Researcher: This site mixes charged side chains with exposed aromatic and aliphatic ones, so an antibody must satisfy both polar and greasy surface. The target is a DUF4406 domain-containing protein from Eubacteriales.

Target sequence: MKLVYICSRYRADATHTVEEAVDSALYACSVAISKGYAPIAPHLYLPRCLDDNEPAERAAGTAAGLAFLAVCDEVWQWGKTITEGMAAELARAKELGIPIKVYNTLGIPYEQWNSVKLANDPAYIAECRKAGREL

Starting antibody Fv: VH: EVQLVQSGAEVKEPGSSVKVSCKASGGTFSRLAISWVRQAPGQGLEWMGVIILIKGTTNYAQKFQGRVTITADESTTTVYMELSSLRSDDTALYYCARNNILYDDGVIFLMRMAPWGQGTLVTVSS VL: AIRMTQSPSSLSASVGDRVTITCRASQSIIIILNWYQQKPGKAPKVLIYGTFVRKSGVPSRFSGSGSGTDFTLTISRLQPEDFATYYCQQVFGSTASFGGGTKVEIK

This is the structural model for those sequences.
């Protein structure tokens, strides 16, 4: 069974909450399981024992996450926007030669998202036209 | 923890409109997404539409397009659903519910609905 | 629009039975599928979201599975409190729709 490291955001900002980040990571894990992977997402549990606002504790959490990443077969970048924590994880994956796959938050390869929307979903196309959104 | 409290039951005549309120407390109002779902007596759940406050957008189910309007008042942290041109088959229990969302690069995807309001019975006399 | 066909519309079962409820989507592209339980006089409550993820506090006898167009909710050992109506819900972008519901009744 292949191991996959879920590389996704955690920290809140002006447009994102921790709750949204947890939901996104849980959904990424569910997609991984549906594809026959064993997902690893340390940011689902490490913040329960570490204060992410303390620099030393954030560094310890990052180091623990990188240790888990090092034993994974793949890394999934979950979302286009790369946060500081994600950047460290992606850099480590590249250093170790671990494949990185980039997905949007629905689990679609990011480079394929517009193609999938337009070509394969008449309901989405109809909804976009009704709402006045560009295809 | 977000809580949703809805306005009370209403009795309406055919051809009129109803406006149901859903007051949110807890959480940050401007970040909520609120859906409206109705259930006719003995029937299943029907999704009517959503207001997504972080984007300031609405989206309605095709069945209700043109009759439903969902609005919000940030000063009272209240979302409203107005249904016009009422018919007897609009008699139903109307719920508001918070959608969890996934948000990345300007794209929003609705997820689960939790919590739900207590429901508002709207009866349209025949 | 994507239609959800939920089956069966009702079933009778005994305490301890294994119960399986299915939802079929009219097409497959991107489907976030959720399962809700509703008891008489109560608002629905989420059991499973994202096809597989059990909501915190939901008993482990509830499980979700499926892919593509075919999705299932399974109750491995039916309990007295599980007699209720169950709904699937598909979500795509900023739209949603519910299946027709499955009433689980005591036999």
């Amino acid at each position: 069974m292949k191991l996959v490291y879920i590389c996704s955001r955690y920290r809140a900002d002006a447009t994102h909450t921790v709750e949204e980040a947890v939901d996104s990571a849980l959904y990424a894990c569910s997609v991984a399981i549906s594809k026959g992977y064993a997902p690893i997402a340390p940011h689902l549990y490490l913040p329960r024992c570490l204060d992410d606002n303390e620099p030393a504790e954030r560094a310890a959490g990052t180091a623990a996450g990188l240790a888990f990443l090092a034993v994974c077969d793949e890394v999934w970048q979950w979302g286009k926007t790369i946060t500081e924590g994600m950047a460290a994880e992606l850099a480590r994956a590249k250093e170790l030669g671990i494949p990185i796959k980039v997905y949007n938050t629905l689990g679609i390869p990011y480079e394929q998202w517009n193609s999938v929307k337009l070509a394969n979903d008449p309901a989405y196309i109809a909804e976009c036209r009704k709402a006045g959104r560009e295809l | 923890e977000v809580q949703l409290v809805q306005s009370g039951a209403e009795v309406k005549e055919p051809g009129s409109s109803v406006k149901v309120s859903c007051k949110a407390s807890g959480g940050t109002f401007s970040r909520l997404a609120i859906s409206w779902v109705r259930q006719a007596p003995g029937q299943g759940l029907e999704w009517m539409g959503v207001i997504i406050l972080i984007k300031g957008t609405t989206n309605y189910a095709q069945k209700f397009q043109g009759r439903v309007t969902i609005t919000a008042d940030e000063s009272t942290t209240t979302v409203y659903m107005e249904l016009s041109s009422l018919r007897s088959d609009d008699t139903a229990l109307y719920y508001c519910a918070r959608n969890n969302i996934l948000y990345d690069d300007g794209v929003i995807f609705l997820m689960r609905m939790a919590p739900w309001g207590q429901g508002t019975l709207v009866t349209v006399s025949s | 629009a994507i239609r959800m066909t939920q089956s069966p519309s009702s079933l009778s079962a005994s305490v301890g039975d294994r119960v399986t409820i299915t939802c079929r989507a009219s097409q497959s592209i991107i489907i976030i599928l959720n399962w809700y339980q509703q008891k008489p006089g109560k608002a629905p409550k989420v059991l499973i979201y994202g096809t597989f993820v059990r909501k915190s506090g939901v008993p482990s006898r509830f499980s979700g599975s499926g892919s593509g167009t075919d999705f299932t909710l399974t109750i491995s050992r039916l309990q007295p409190e599980d007699f209720a109506t169950y709904y699937c819900q598909q979500v795509f972008g900023s739209t949603a729709s519910f299946g027709g519901g499955t009433k689980v009744e005591i036999k």

Modeller: All structures and outcomes here are computed, not measured. Numbering is sequential along each chain. Residues marked VH or VL are the antibody's; the rest are the target's. The baseline is the best design so far.

Researcher: Would VL Phe52Asn be an affinity-maturing substitution?

Modeller: No, predicted affinity erodes. VL Phe52, in CDR-L2, rests against the helical Ser30 and Ser34. With asparagine, the complex cannot be modelled reliably. A small polar amide probably cannot replace the ring's broad surface.

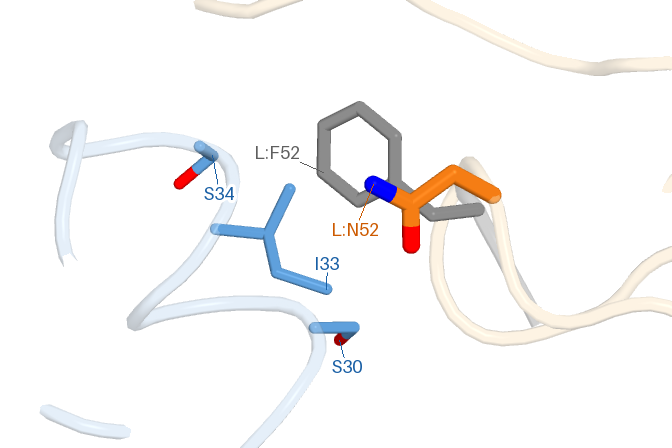
VL Phe52Asn overlaid on the baseline pose near Ser30, Ile33 and Ser34, with the old side chain gray, the new one orange and target residues blue. Throughout, dashed lines are the polar contacts of just the one model drawn; the text follows the consensus of the predictions, so the two can differ.

Researcher: Would you expect VH Met111Lys to destabilise the complex?

Modeller: Yes, it is predicted to be less stable. VH Met111, in CDR-H3, has no consistent target contact, and the lysine candidate yields no trustworthy pose, so contacts don't explain this. The charge may disturb the loop.

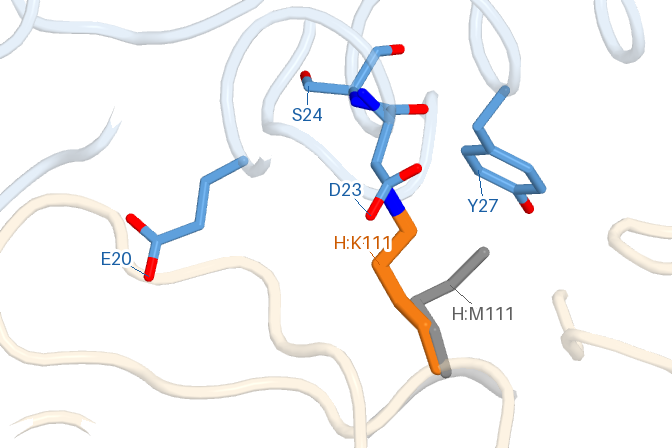
VH Met111Lys overlaid on the baseline pose near Glu20, Asp23, Ser24 and Tyr27.

Researcher: True or false: VH Val107Glu weakens binding.

Modeller: False, predicted binding strengthens, and this becomes the baseline. Valine at this CDR-H3 position leans on Trp113. Glutamate hydrogen-bonds to that tryptophan and forms a salt bridge with Lys117, which apparently outweighs a lost contact between VH Ile54 and Thr15.

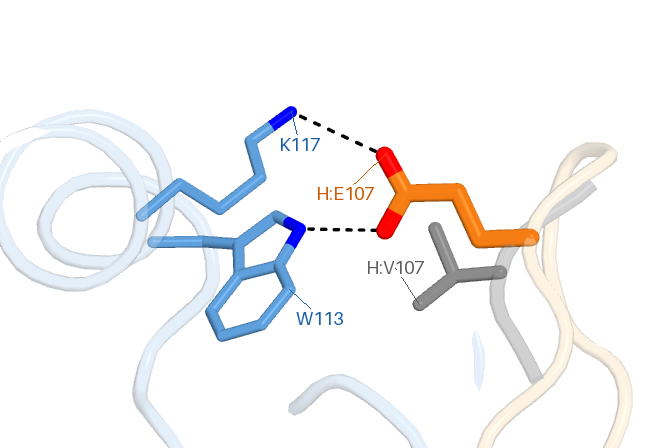
VH Val107Glu with Trp113 and Lys117.

Researcher: Would VL Gly93Leu be a step backward?

Modeller: No, it is a predicted step forward, and it is kept. Glycine in CDR-L3 has no lasting contact, whereas leucine reaches Trp113 and Asp121. Covering more of the tryptophan with a nonpolar side chain probably helps.

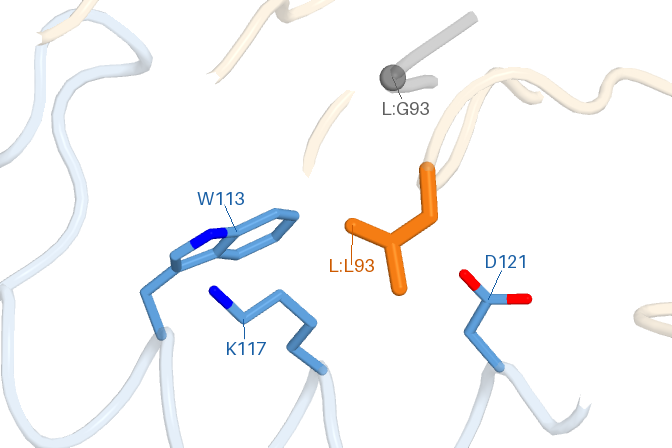
VL Gly93Leu with Trp113, Lys117 and Asp121.

Researcher: Would VH Leu102Val + VH Phe109Leu + VL Val53Ile be preferred over the baseline?

Modeller: No, neither is predicted to bind better, so the baseline stays. In CDR-H3, VH Val102 trades Tyr27 for Glu20, while VH Leu109 keeps Leu106 but loses Asn104 and Trp113. VL Ile53 moves from Tyr27 and Ser30 to Leu26. New backbone hydrogen bonds from VH Arg31 may offset the losses, but the individual effects cannot be separated.

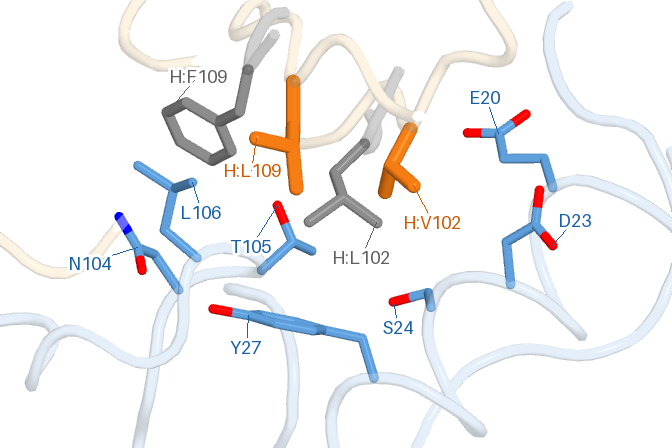
VH Leu102Val + VH Phe109Leu with Glu20, Ser24, Tyr27, Asn104, Thr105 and Leu106.

Researcher: Where does VH Glu107Ile land relative to the baseline?

Modeller: Below it in predicted binding. The salt bridge to Lys117 disappears, and isoleucine lies against Glu127 and Cys128 instead. A new bridge from VH Asp105 to Arg133 does not rescue the candidate. With the earlier valine, this suggests that branched hydrocarbons suit the position less than an acid.

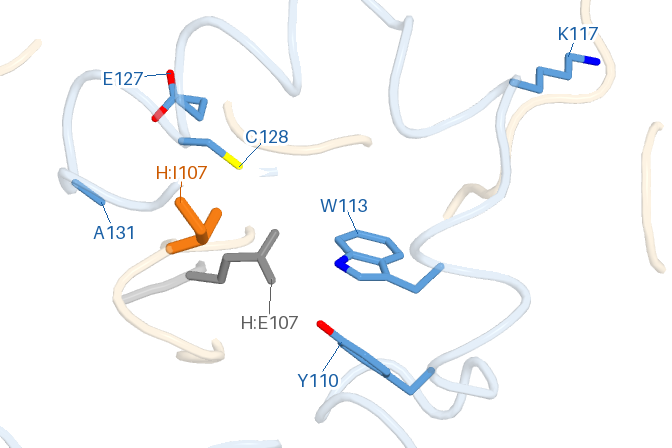
VH Glu107Ile with Trp113, Lys117, Glu127 and Cys128.

Researcher: Would VH Glu107Asp mature affinity?

Modeller: No, predicted affinity stays flat, and glutamate remains. The shorter aspartate still pairs with Lys117 and hydrogen-bonds to Trp113. Charge seems to matter more than length here.

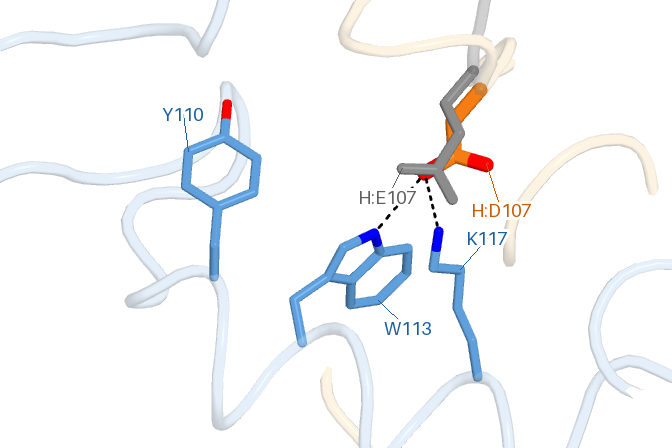
VH Glu107Asp with Tyr110, Trp113 and Lys117.

Researcher: Would VH Gly106Asp + VL Ile30Tyr + VL Val53Ser destabilise the complex?

Modeller: No, the predicted complex is stabilised, and all three carry forward. In CDR-L1, VL Ile30 has no steady contact in the baseline, whereas tyrosine meets Ile108 and Val116. VL Ser53 replaces nonpolar contact with Tyr27 and Ser30 by a hydrogen bond to Ser30. VH position 106 stays out of regular contact, while VH Tyr103 gains contact with Glu20 and a backbone hydrogen bond to Thr105. No single substitution can take the credit.

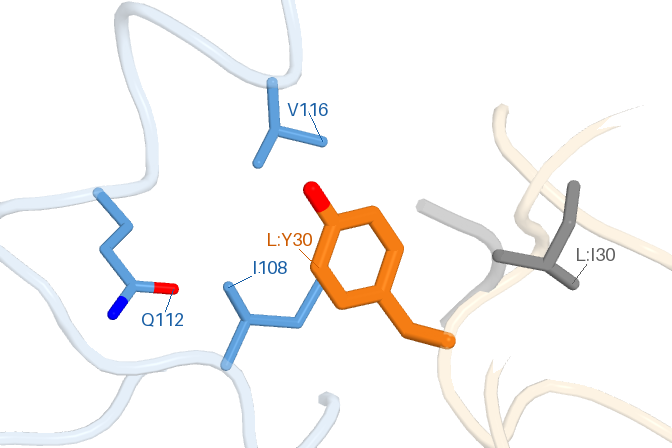
VL Ile30Tyr with Ile108, Gln112 and Val116.

Researcher: True or false: VL Ser53Leu makes a weaker binder.

Modeller: False; predicted binding barely shifts, and serine stays. Leucine gives up the Ser30 hydrogen bond and nestles against Leu26 and Tyr27. Polar and nonpolar contacts appear roughly interchangeable at this CDR-L2 position.

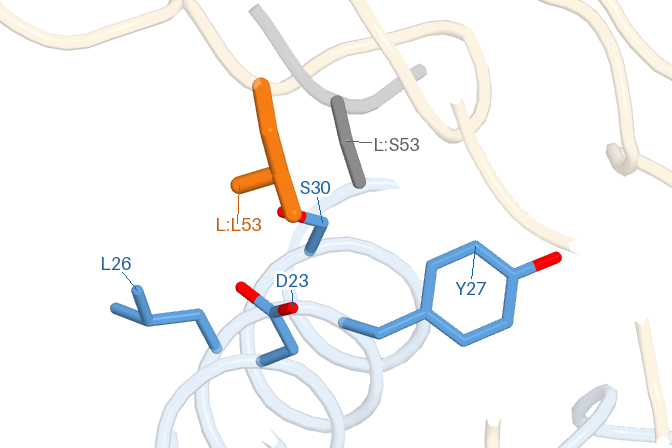
VL Ser53Leu with Leu26, Tyr27 and Ser30.

Researcher: Would VL Tyr49Ile set the design back?

Modeller: Yes, predicted binding worsens. VL Tyr49 is a framework residue, yet it lies against Tyr27. Isoleucine loses that contact, and VH Leu102 loses Tyr27 too. The aromatic ring probably supports a cluster around this target tyrosine.

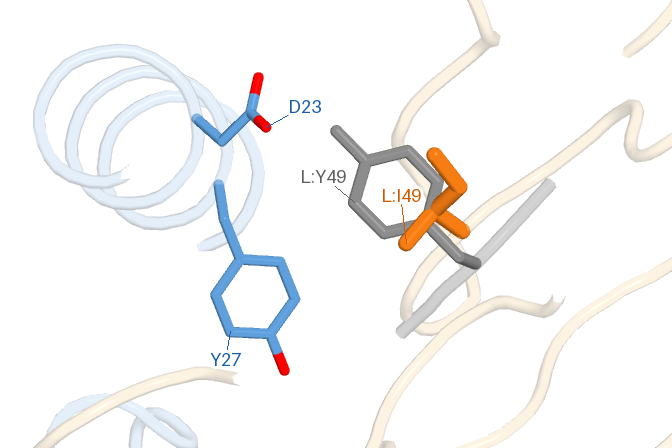
VL Tyr49Ile with Asp23 and Tyr27.

Researcher: Would VH Tyr103Phe engage the target better than the baseline?

Modeller: No, the predictions favor neither, so tyrosine stays. Both CDR-H3 rings touch His16 and Glu20, and the backbone hydrogen bond to Thr105 survives. The hydroxyl seems dispensable in this setting.

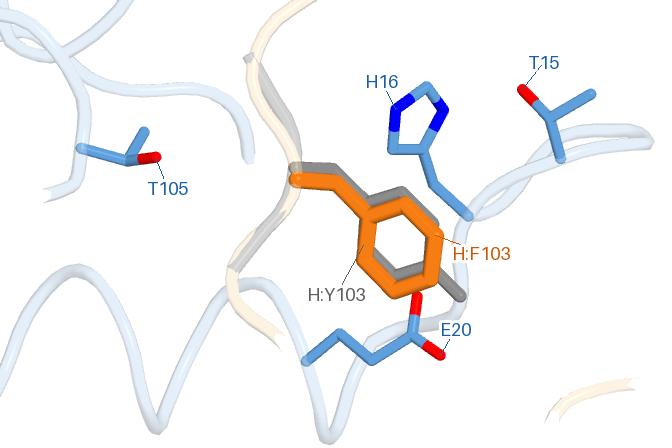
VH Tyr103Phe with Thr15, His16, Glu20 and Thr105.

Researcher: Where does VL Tyr30Val land?

Modeller: Above the baseline in predicted binding, and it is adopted. Valine drops the contacts with Ile108 and Val116 and makes no steady ones itself. However, VL Ile31 now reaches Ile108, and VH Asp104 touches and hydrogen-bonds to Tyr110, although VH Asp105 loses its bridge to Lys80. Removing the bulky ring may let other residues settle more closely.

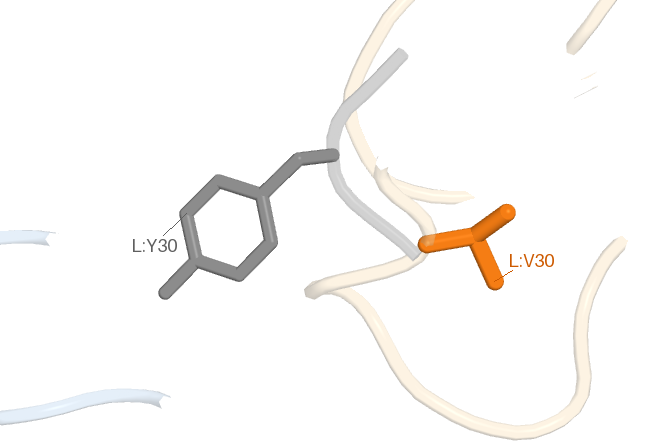
VL Tyr30Val, with the earlier binder overlaid on the new pose and no target residue near enough to draw.

Researcher: On this baseline, would VL Ser53Leu mature affinity?

Modeller: No, predicted affinity is again level, and serine is retained. Leucine exchanges the hydrogen bond for contact with Leu26, Tyr27 and Ser30. Elsewhere, VH Arg98 gains a salt bridge to Glu19 as VH Arg31 loses one to Glu20. The trades seem to cancel.

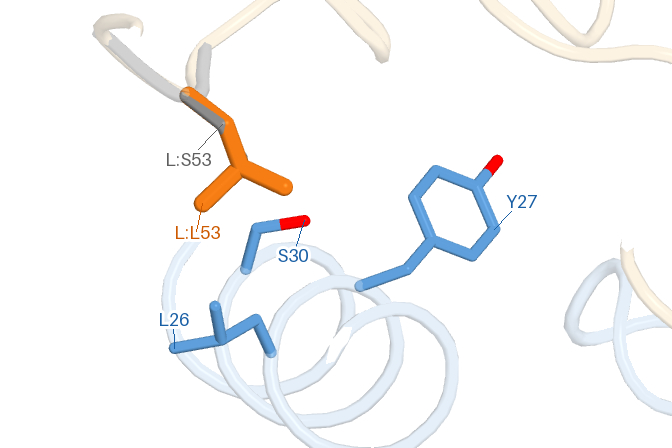
VL Ser53Leu with Leu26, Tyr27 and Ser30, the earlier binder overlaid on the new pose.

Researcher: Would you expect VH Leu102Val + VL Ile32Leu + VL Tyr49Leu to destabilise the complex?

Modeller: Yes, the predicted destabilisation is large. VH Val102 leaves Ser24 and Tyr27, keeping Thr105 and adding Leu106, while VL Leu49 only grazes Tyr27. VL Leu32 extends from Leu106 to Ile108 and Trp113, but hydrogen bonds to Asp23 and the Lys80 backbone vanish elsewhere. Uncovering Tyr27 is a plausible cause, consistent with VL Tyr49Ile, though no substitution is isolated here.

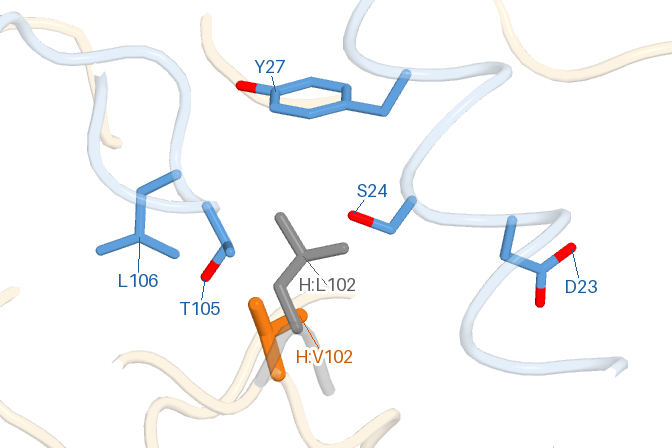
VH Leu102Val with Ser24, Tyr27, Thr105 and Leu106.

Researcher: True or false: VH Glu107Val + VL Ile29Arg + VL Tyr49His weakens binding.

Modeller: True, predicted binding is far weaker, and no dependable pose emerges. The candidate removes the acid facing Trp113 and Lys117, replaces the tyrosine against Tyr27, and puts a charge where VL Ile29 just brushes Asn120. The first two resemble earlier setbacks, but each one's share is unknown.

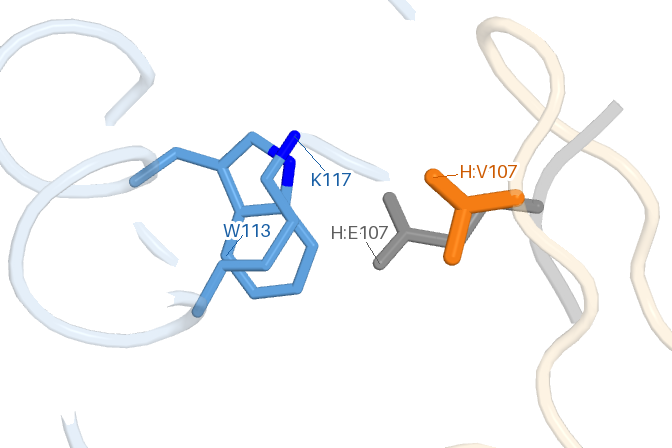
VH Glu107Val with Trp113 and Lys117.

Researcher: Which design comes out best overall?

Modeller: The one carrying VH Gly106Asp + VH Val107Glu + VL Ile30Val + VL Val53Ser + VL Gly93Leu. Its predicted binding is far better than the start's, and its interface is modelled with confidence.

Final sequence: VH: EVQLVQSGAEVKEPGSSVKVSCKASGGTFSRLAISWVRQAPGQGLEWMGVIILIKGTTNYAQKFQGRVTITADESTTTVYMELSSLRSDDTALYYCARNNILYDDDEIFLMRMAPWGQGTLVTVSS VL: AIRMTQSPSSLSASVGDRVTITCRASQSIVIILNWYQQKPGKAPKVLIYGTFSRKSGVPSRFSGSGSGTDFTLTISRLQPEDFATYYCQQVFLSTASFGGGTKVEIK

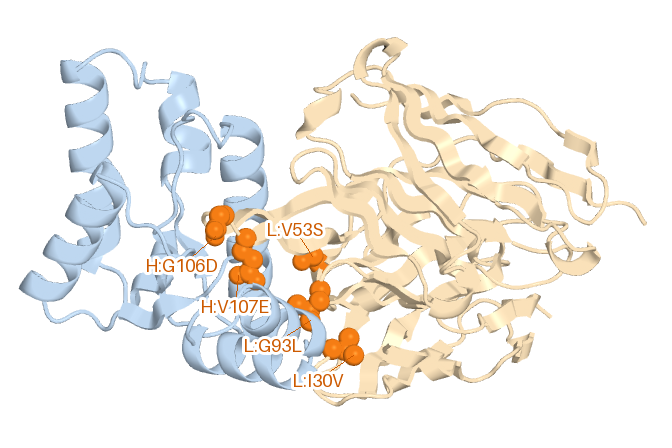
The final complex, with the target pale blue, the binder pale orange and side chains differing from the start as orange spheres.

Researcher: What does this target want from a binder?

Modeller: The predictions favor an acid at VH 107 facing Lys117, leucine over glycine at VL 93 beside Trp113, and aromatic rings at VL 49 against Tyr27 and VL 52 against Ser34. VL 30 does better with valine than tyrosine. VL 53 accepts serine or leucine, and VH 103 tyrosine or phenylalanine.

The modelled interface also rests on contacts never tested singly. VH Arg31 and VH Arg112 pair with Glu20 and Asp23, and VH Asp104 hydrogen-bonds to Tyr110 and the Lys80 and Thr105 backbones. VH Leu102 and VH Met111 cover Tyr27, while VH Phe109, VL Ile31 and VL Phe92 cover Trp113.

The predictions argue against valine or isoleucine at VH 107, lysine at VH 111, asparagine at VL 52, and giving up the tyrosine at VL 49.